# Design review: an antibody Fv against biotin carboxyl carrier protein

Target, the biotin carboxyl carrier protein of acetyl-CoA carboxylase: MAEIQSPLPGVFYRRPSPDKDPFVRDGDPVETGQVIGLIEVMKQFSEVQADTAGTLRAFEVEDGDMVNPGDVIAVVTES

Starting Fv: VH: QVQLVQSGAEVKKPGASVKVSCKAFGYNFTLYVIHWVRQAPGQGLEWVGWIDPDDGETNYAQKFQGRVTMTRDTSISTAYMELSRLRSDDTAVYYCARGVRLLKMINIWGQGTMVTVSS VL: DIQMTQSPSSVSASVGDRVTIACRASESVGIYLNWYQQRPGKAPQLLIYAADGLASGVPSRFSGSGSGTDFTLTINSLQPEDFATYYCQQWYDDQATFGGGTKLEIK

Co-folded model of the target and the binder:
């Protein structure tokens, strides 16, 4: 099991906007470099990417939650 | 724990002003907007406006333009709402509440501050 | 100024009933419509955001639907703790407005 950690402090989002689908859902396959979320800091957005390939098992944070650097965002079962 | 804690109840005479404070705990104050919402006794919720603590940008409901001022002090994680030229129909519980910018939702509410305006 | 009309203003229902509450906007708000529950003497709490998004910790018997001008909150299998007043609220652009509220009474 691999953990994807937040690289930045900020507000985490699973989707690019409220009217759009999440980047990925629990149980979806992910590839290295695939965008899985956004972090908003001072009204600027940074992508959160998977750093390994596999199955995204679960997100540990919800839409609109605050994150700090090193917080676990999601857990991936490596392929 | 994330919470918003408001200043205590106020009693004012018509024509006076009131300033209600709202202190944020357990999160980075500048990452979220603060809404102000009031509720007169036995009545529904009425939006007053919001402030973005990051840059101080405000938006007020038209009804309150010219009478309300929202400010913040980021050094103590506190938002303020000042309402001037009070009248009896301003008697209400005033809530502050935390808004999430991208999702356009209000997800944390203060306990409310009763403001009573009477002669 | 976007006005929100909520109906009915009150409803009485029994435990286990399915209840629907309507909210209509005077102009389109897209999907930017939220629902709040307010129990007597308490601050409001978020139930639904973005028309159909269930807020954290909210039971799955609550659901929202709609877009544009017409929105619905549905409570499936009403519970005793659902006695409260419910408000819709738009936050489409830089403004927000609430509906007039619907008081739900449990028989």
């Amino acid at each position: 099991m691999a953990e994807i950690q937040s690289p930045l402090p900020g507000v985490f989002y699973r989707r690019p906007s409220p009217d759009k689908d999440p980047f990925v859902r629990d149980g979806d396959p992910v590839e290295t470099g695939q965008v899985i979320g956004l972090i908003e800091v001072m009204k600027q957005f940074s992508e959160v990417q998977a750093d390994t390939a596999g199955t995204l098992r679960a997100f540990e944070v919800e839409d609109g939650d605050m994150v700090n650097p090193g917080d676990v965002i999601a857990v991936v079962t490596e392929s | 724990q994330v919470q918003l804690v408001q200043s205590g109840a106020e009693v004012k005479k018509p024509g006076a002003s009131v300033k209600v404070s709202c202190k944020a705990f357990g999160y980075n104050f500048t990452l979220y907007v603060i809404h102000w919402v009031r509720q007169a006794p036995g009545q529904g919720l009425e939006w007053v406006g919001w402030i973005d603590p990051d840059d101080g940008e405000t938006n007020y409901a038209q009804k309150f333009q010219g009478r309300v001022t929202m400010t913040r002090d980021t050094s103590i994680s506190t938002a303020y709402m000042e309402l001037s030229r009070l009248r009896s129909d301003d008697t209400a519980v005033y809530y502050c509440a935390r808004g999430v910018r991208l999702l356009k939702m209000i997800n944390i509410w203060g306990q409310g501050t009763m403001v009573t305006v009477s002669s | 100024d976007i006005q929100m009309t909520q109906s009915p203003s009150s409803v009485s229902a029994s435990v286990g009933d399915r209840v629907t509450i309507a909210c209509r906007a005077s102009e389109s708000v897209g999907i930017y419509l939220n629902w709040y529950q307010q129990r007597p003497g308490k601050a409001p709490q978020l139930l639904i955001y973005a028309a159909d998004g269930l807020a954290s910790g909210v039971p799955s018997r609550f659901s929202g639907s709609g877009s544009g001008t017409d929105f619905t909150l549905t409570i499936n299998s009403l519970q005793p703790e659902d006695f409260a007043t419910y408000y819709c609220q738009q936050w489409y652009d830089d403004q927000a407005t609430f509906g007039g509220g619907t008081k739900l009474e449990i028989k």

Binder residues are marked HC (heavy chain) or LC (light chain), and unmarked residues belong to the target. Numbering runs sequentially along each chain. All structures and binding outcomes here are computed, and none has been checked by experiment.

The site spans several strands and their neighbouring loops. In the starting design, which is the first lead, CDR-H1 covers Gly10, Val11 and Met66, while HC Asp52, HC Asp55 and HC Glu57 in CDR-H2 form salt bridges with Lys43. CDR-H3 gathers nonpolar side chains around Tyr13, and CDR-L1 meets the loop carrying Pro18 and Asp19.

## HC D55N and LC Y32F

The variant combining HC D55N and LC Y32F is predicted to bind far more weakly than the start. HC Asn55 lacks the charge that pairs with Lys43, and LC Phe32 removes the hydroxyl from the ring lying against Pro18. The complex cannot be modelled reliably. Losing the salt bridge is a plausible cause, but the mutations are not tested separately.

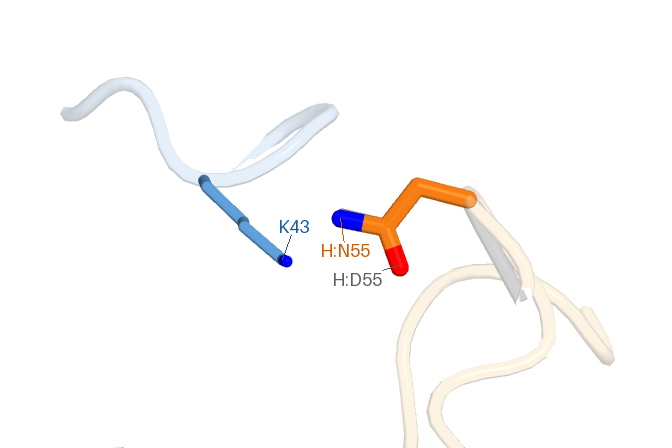
HC D55N beside Lys43, overlaid on the earlier design's pose, with the old side chain gray, the new one orange and the target blue. In every panel, a dashed line is a polar contact in that particular model; the text goes by what most predictions agree on, which may be fewer bonds.

## HC L31N

HC L31N also gives much weaker predicted binding. The leucine, in CDR-H1, rests against Gly10, Val11 and Met66, whereas the asparagine variant has no dependable placement on the target. A polar amide probably suits this patch poorly, since it would give up water for a largely nonpolar surface.

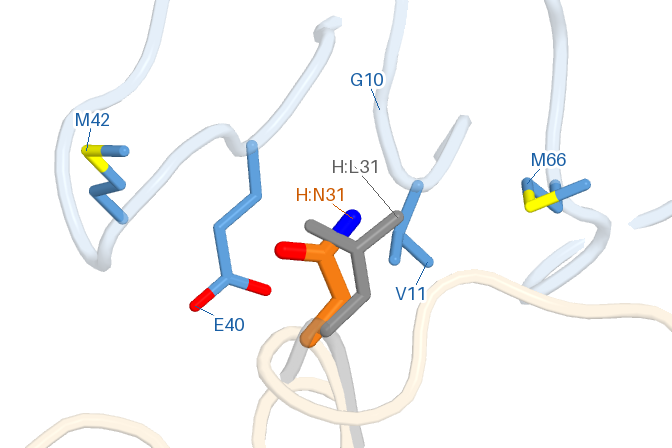
HC L31N on the earlier design's pose, with Gly10, Val11, Glu40, Met42 and Met66.

## HC D54N

With HC D54N, predicted binding is essentially unchanged. The aspartate in CDR-H2 only grazes Met42, and the neutral asparagine settles more closely against it to no evident benefit. This negative charge appears dispensable, and the starting design remains the current lead.

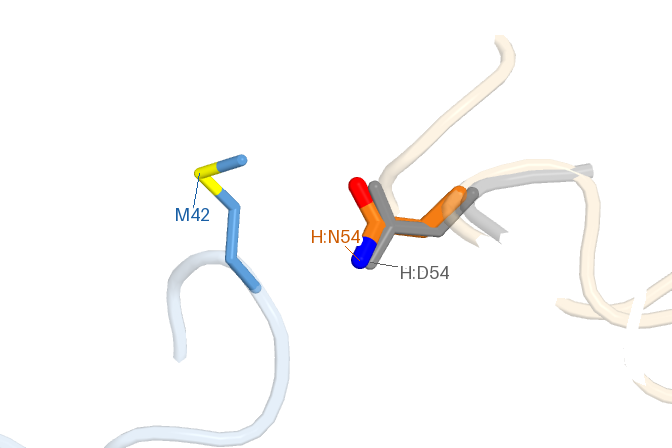
HC D54N next to Met42.

## HC V100W and HC M105N

Together, HC V100W and HC M105N are predicted to weaken binding greatly. In the current lead's CDR-H3, HC Val100 sits against Tyr13 and HC Met105 just reaches Asp63. The variant yields no trustworthy complex. Tryptophan may be too large for the space beside Tyr13, or asparagine may unsettle the loop, and the result cannot distinguish the two.

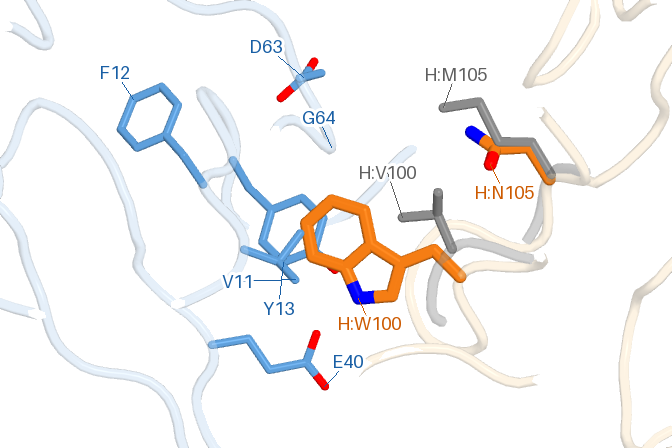
HC V100W and HC M105N on the earlier design's pose, with Val11, Phe12, Tyr13, Glu40, Asp63 and Gly64.

## LC Y32K

The LC Y32K variant is predicted to bind about as tightly as the current lead and is not kept. The tyrosine's contact with Pro18 goes, and lysine finds no lasting partner. LC Ile31 also leaves Pro18, and LC Ser56 loses its hydrogen bond to Glu62.

Gains elsewhere may compensate: HC Val100 meets Gly64, the HC Leu102 backbone hydrogen-bonds to Tyr13, and LC Tyr49 hydrogen-bonds to Asp63. This tolerance at LC position 32 points toward HC D55N as the trouble in the earlier pair, without proving it.

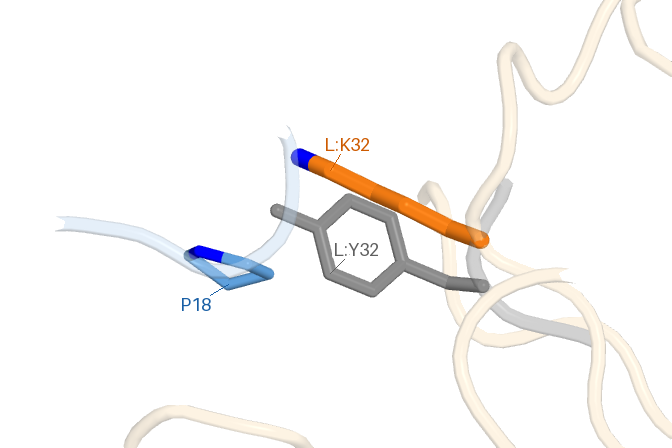
LC Y32K near Pro18.

## HC L103D

Predicted binding falls sharply with HC L103D. This CDR-H3 leucine lies among Tyr13, Pro18 and Asp63, and without it the binding mode becomes uncertain. Aspartate likely costs twice, removing nonpolar surface from the rings and bringing a negative charge close to Asp63.

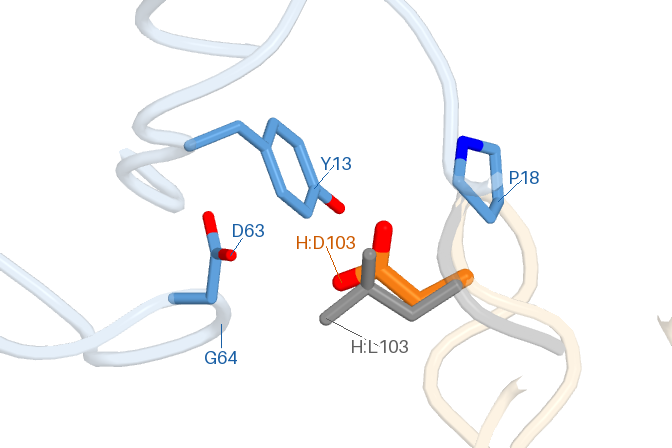
HC L103D on the earlier design's pose, with Tyr13, Pro18, Asp63 and Gly64.

## HC L31F

The HC L31F variant is predicted to bind more tightly and becomes the current lead. Phenylalanine keeps the leucine's contacts with Gly10, Val11 and Met66 and extends to Pro9, while neighbouring HC Tyr32 gains packing against Met66. A flat ring may fit well over glycine, where no side chain stands in the way.

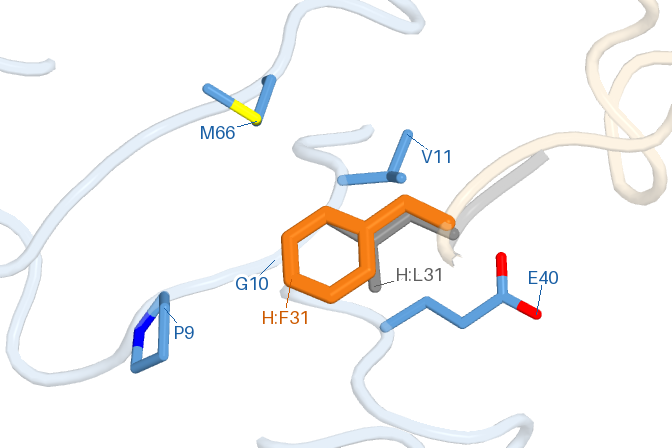
HC L31F with Pro9, Gly10, Val11, Glu40 and Met66.

## HC M105F

Adding HC M105F tightens predicted binding again, and it is carried forward with HC L31F. Like methionine, the phenylalanine only brushes Asp63. The new contacts arise elsewhere in CDR-H3: HC Val100 meets Gly64, the HC Leu102 backbone hydrogen-bonds to Tyr13, and HC Leu103 reaches Arg15. The ring may therefore act indirectly, by supporting the loop's shape.

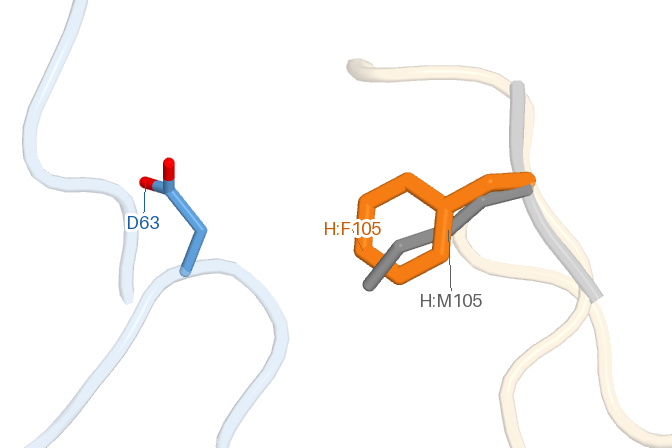
HC M105F near Asp63.

## HC F31I

With HC F31I, the Fv is predicted to bind far more weakly than the current lead. The ring spanning Pro9, Gly10, Val11 and Met66 is gone, and no reliable arrangement emerges. Because leucine is accommodated here, shape is a likelier cause than polarity: isoleucine branches next to the backbone and may crowd the loop or the target.

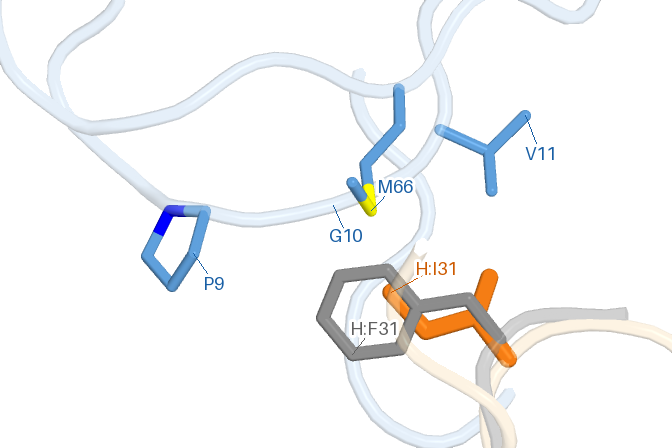
HC F31I with Pro9, Gly10, Val11 and Met66.

## HC F105L

HC F105L brings a large loss in predicted binding. The marginal contact with Asp63 lapses, and so do HC Val100's contact with Gly64, HC Arg101's salt bridge to Glu40 and the HC Leu102 backbone hydrogen bond to Tyr13. These losses fit the idea that phenylalanine braces CDR-H3 in a way leucine cannot.

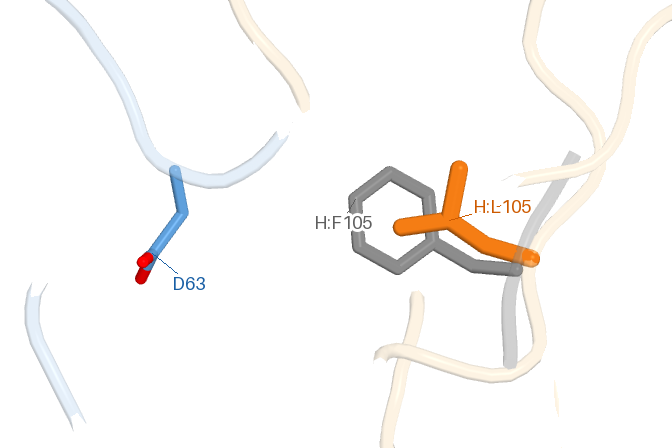
HC F105L near Asp63.

## HC D54K

Much weaker binding is predicted for HC D54K. In the current lead the aspartate lies at the fringe of Lys43, and the lysine variant cannot be placed with confidence. Since neutral asparagine is tolerated, the likely problem is the added positive charge, which could repel Lys43 or compete for the acidic side chains holding it.

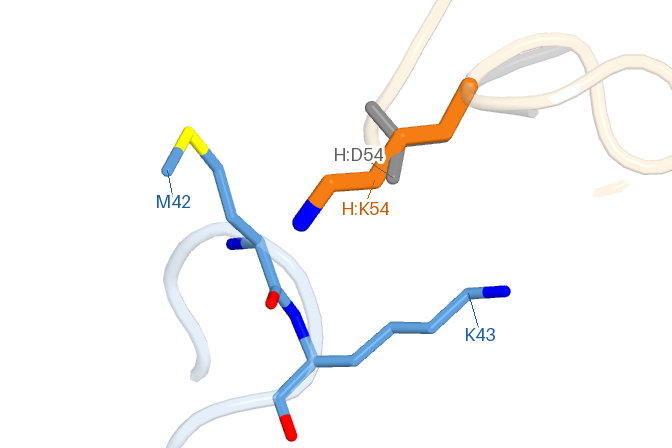
HC D54K on the earlier design's pose, with Met42 and Lys43.

## HC F31S and HC L102W

The variant carrying HC F31S and HC L102W is predicted to bind far more weakly. Serine puts a small polar group where the ring covers Pro9, Gly10, Val11 and Met66. Tryptophan enlarges a residue that fits against Tyr13 and Phe45 and whose backbone hydrogen-bonds to Tyr13. No credible complex results, and either mutation could be responsible.

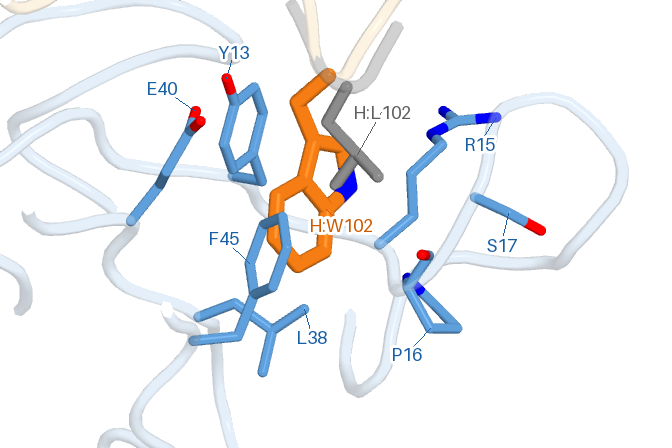
HC L102W on the earlier design's pose, with target residues including Tyr13, Pro16, Leu38 and Phe45.

## HC N28T and LC I31K

The variant carrying HC N28T and LC I31K is predicted to bind far more tightly, and both mutations enter the current lead. HC position 28 skims Met66 before and after. LC Ile31 lies against Pro18 and Asp19, whereas the lysine keeps the Pro18 contact and engages Asp19 through a backbone hydrogen bond. HC Leu102 also reaches Pro16, and LC Tyr32 reaches Asp19.

The changes cluster on one target loop, where a positive charge near Asp19 is chemically reasonable. Neither mutation is tested alone, however, so the gain belongs to the pair.

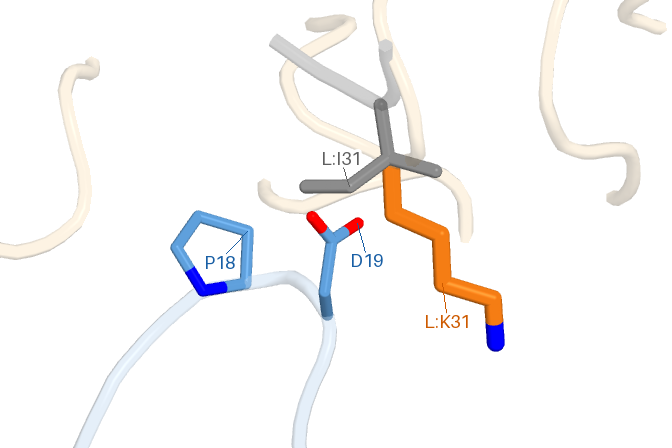
LC I31K with Pro18 and Asp19.

## HC F31M

HC F31M leaves predicted binding about where it is, so phenylalanine stays. Methionine retains Gly10 but gives up the ring's contacts with Pro9, Val11 and Met66. The contacts do not explain why this costs so little, though a flexible nonpolar chain may avoid the difficulties of isoleucine and asparagine.

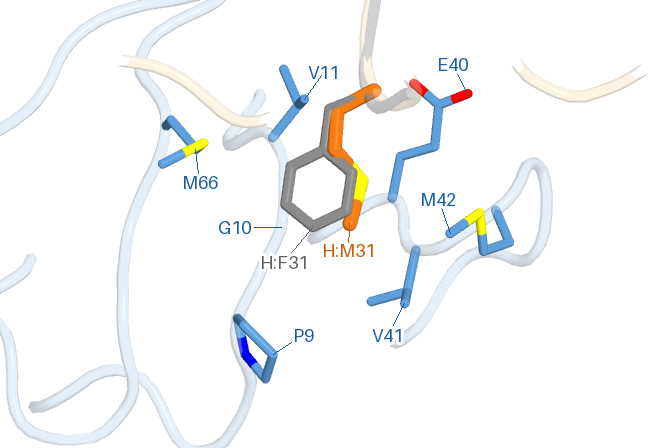
HC F31M with target residues including Pro9, Gly10, Val11 and Met66.

## HC D54F and HC E57F

Pairing HC D54F with HC E57F makes no clear difference to predicted binding, and neither is kept. HC Phe54 lies against Met42 and Lys43, where the aspartate only grazes Met42. HC Phe57 forfeits the glutamate's salt bridge to Lys43 and makes no persistent contact. The new packing may offset that loss, or the salt bridge may contribute little.

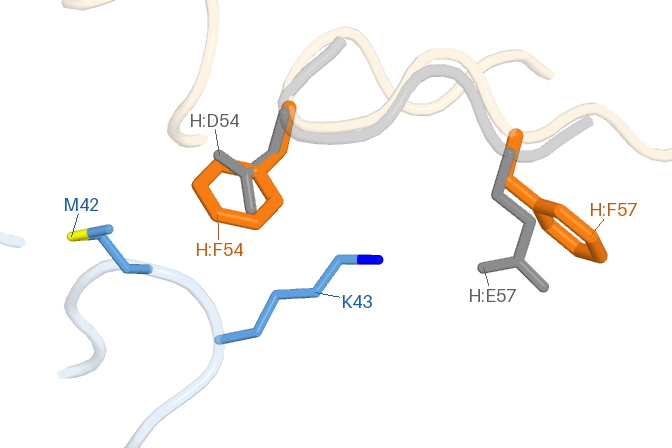
HC D54F and HC E57F with Met42 and Lys43.

## HC F31A

The HC F31A variant is predicted to bind about as well as the current lead, which stays in place. The ring's broad contact shrinks to a slight touch on Val11, and the salt bridge from HC Glu57 to Lys43 is lost as well. The contacts do not account for the level result. A large side chain seems unnecessary here in this background, perhaps because the rest of the interface now holds the complex.

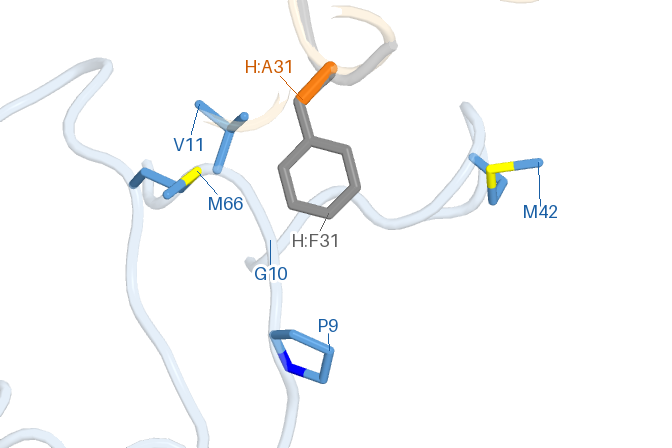
HC F31A with Pro9, Gly10, Val11, Met42 and Met66.

## The design with HC N28T, HC L31F, HC M105F and LC I31K

The best design of the series carries these four mutations. It is predicted to bind far more tightly than the start, and its interface is modelled with confidence.

Its sequence: VH: QVQLVQSGAEVKKPGASVKVSCKAFGYTFTFYVIHWVRQAPGQGLEWVGWIDPDDGETNYAQKFQGRVTMTRDTSISTAYMELSRLRSDDTAVYYCARGVRLLKFINIWGQGTMVTVSS VL: DIQMTQSPSSVSASVGDRVTIACRASESVGKYLNWYQQRPGKAPQLLIYAADGLASGVPSRFSGSGSGTDFTLTINSLQPEDFATYYCQQWYDDQATFGGGTKLEIK

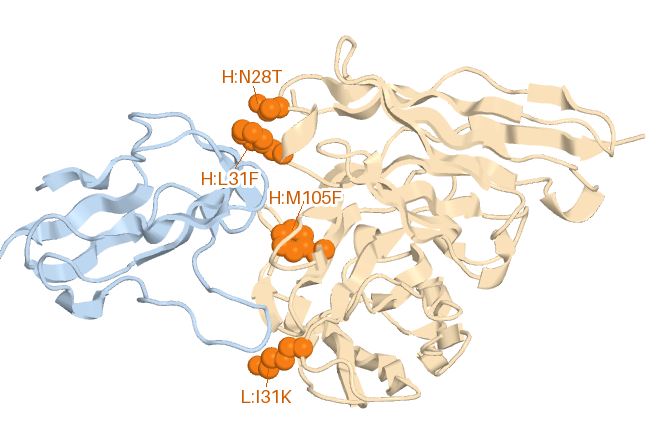
The whole final complex, with the target pale blue, the binder pale orange and side chains that differ from the start as orange spheres.

## What this target wants from a binder

The predictions favor moderately sized nonpolar side chains around Tyr13, supplied by HC Val100, HC Leu102 and HC Leu103, with HC Arg101 pairing with Glu40. Phenylalanine is preferred to methionine and leucine at HC position 105, apparently as support for this loop. Aspartate at HC position 103 should be avoided. Tryptophan at HC positions 100 and 102 is suspect, although each appears only alongside another mutation.

Over Gly10, Val11 and Met66, the models place HC Tyr27, HC Phe31 and HC Tyr32, the last hydrogen-bonding to the backbone of Gly64 and Met66. HC position 31 favors a nonpolar side chain with no branch next to the backbone. Phenylalanine improves on leucine, methionine and alanine match it in the final background, and isoleucine and asparagine fare badly.

Around Lys43, the predictions favor an acidic CDR-H2 that retains HC Asp52 and HC Asp55, though neither is tested alone. HC Glu57 looks more replaceable, and HC position 54 accepts the neutral residues tried but not lysine. At Pro18 and Asp19, the favored arrangement uses LC Lys31, whose predicted benefit is seen only together with HC Thr28, so the two are best kept as a pair.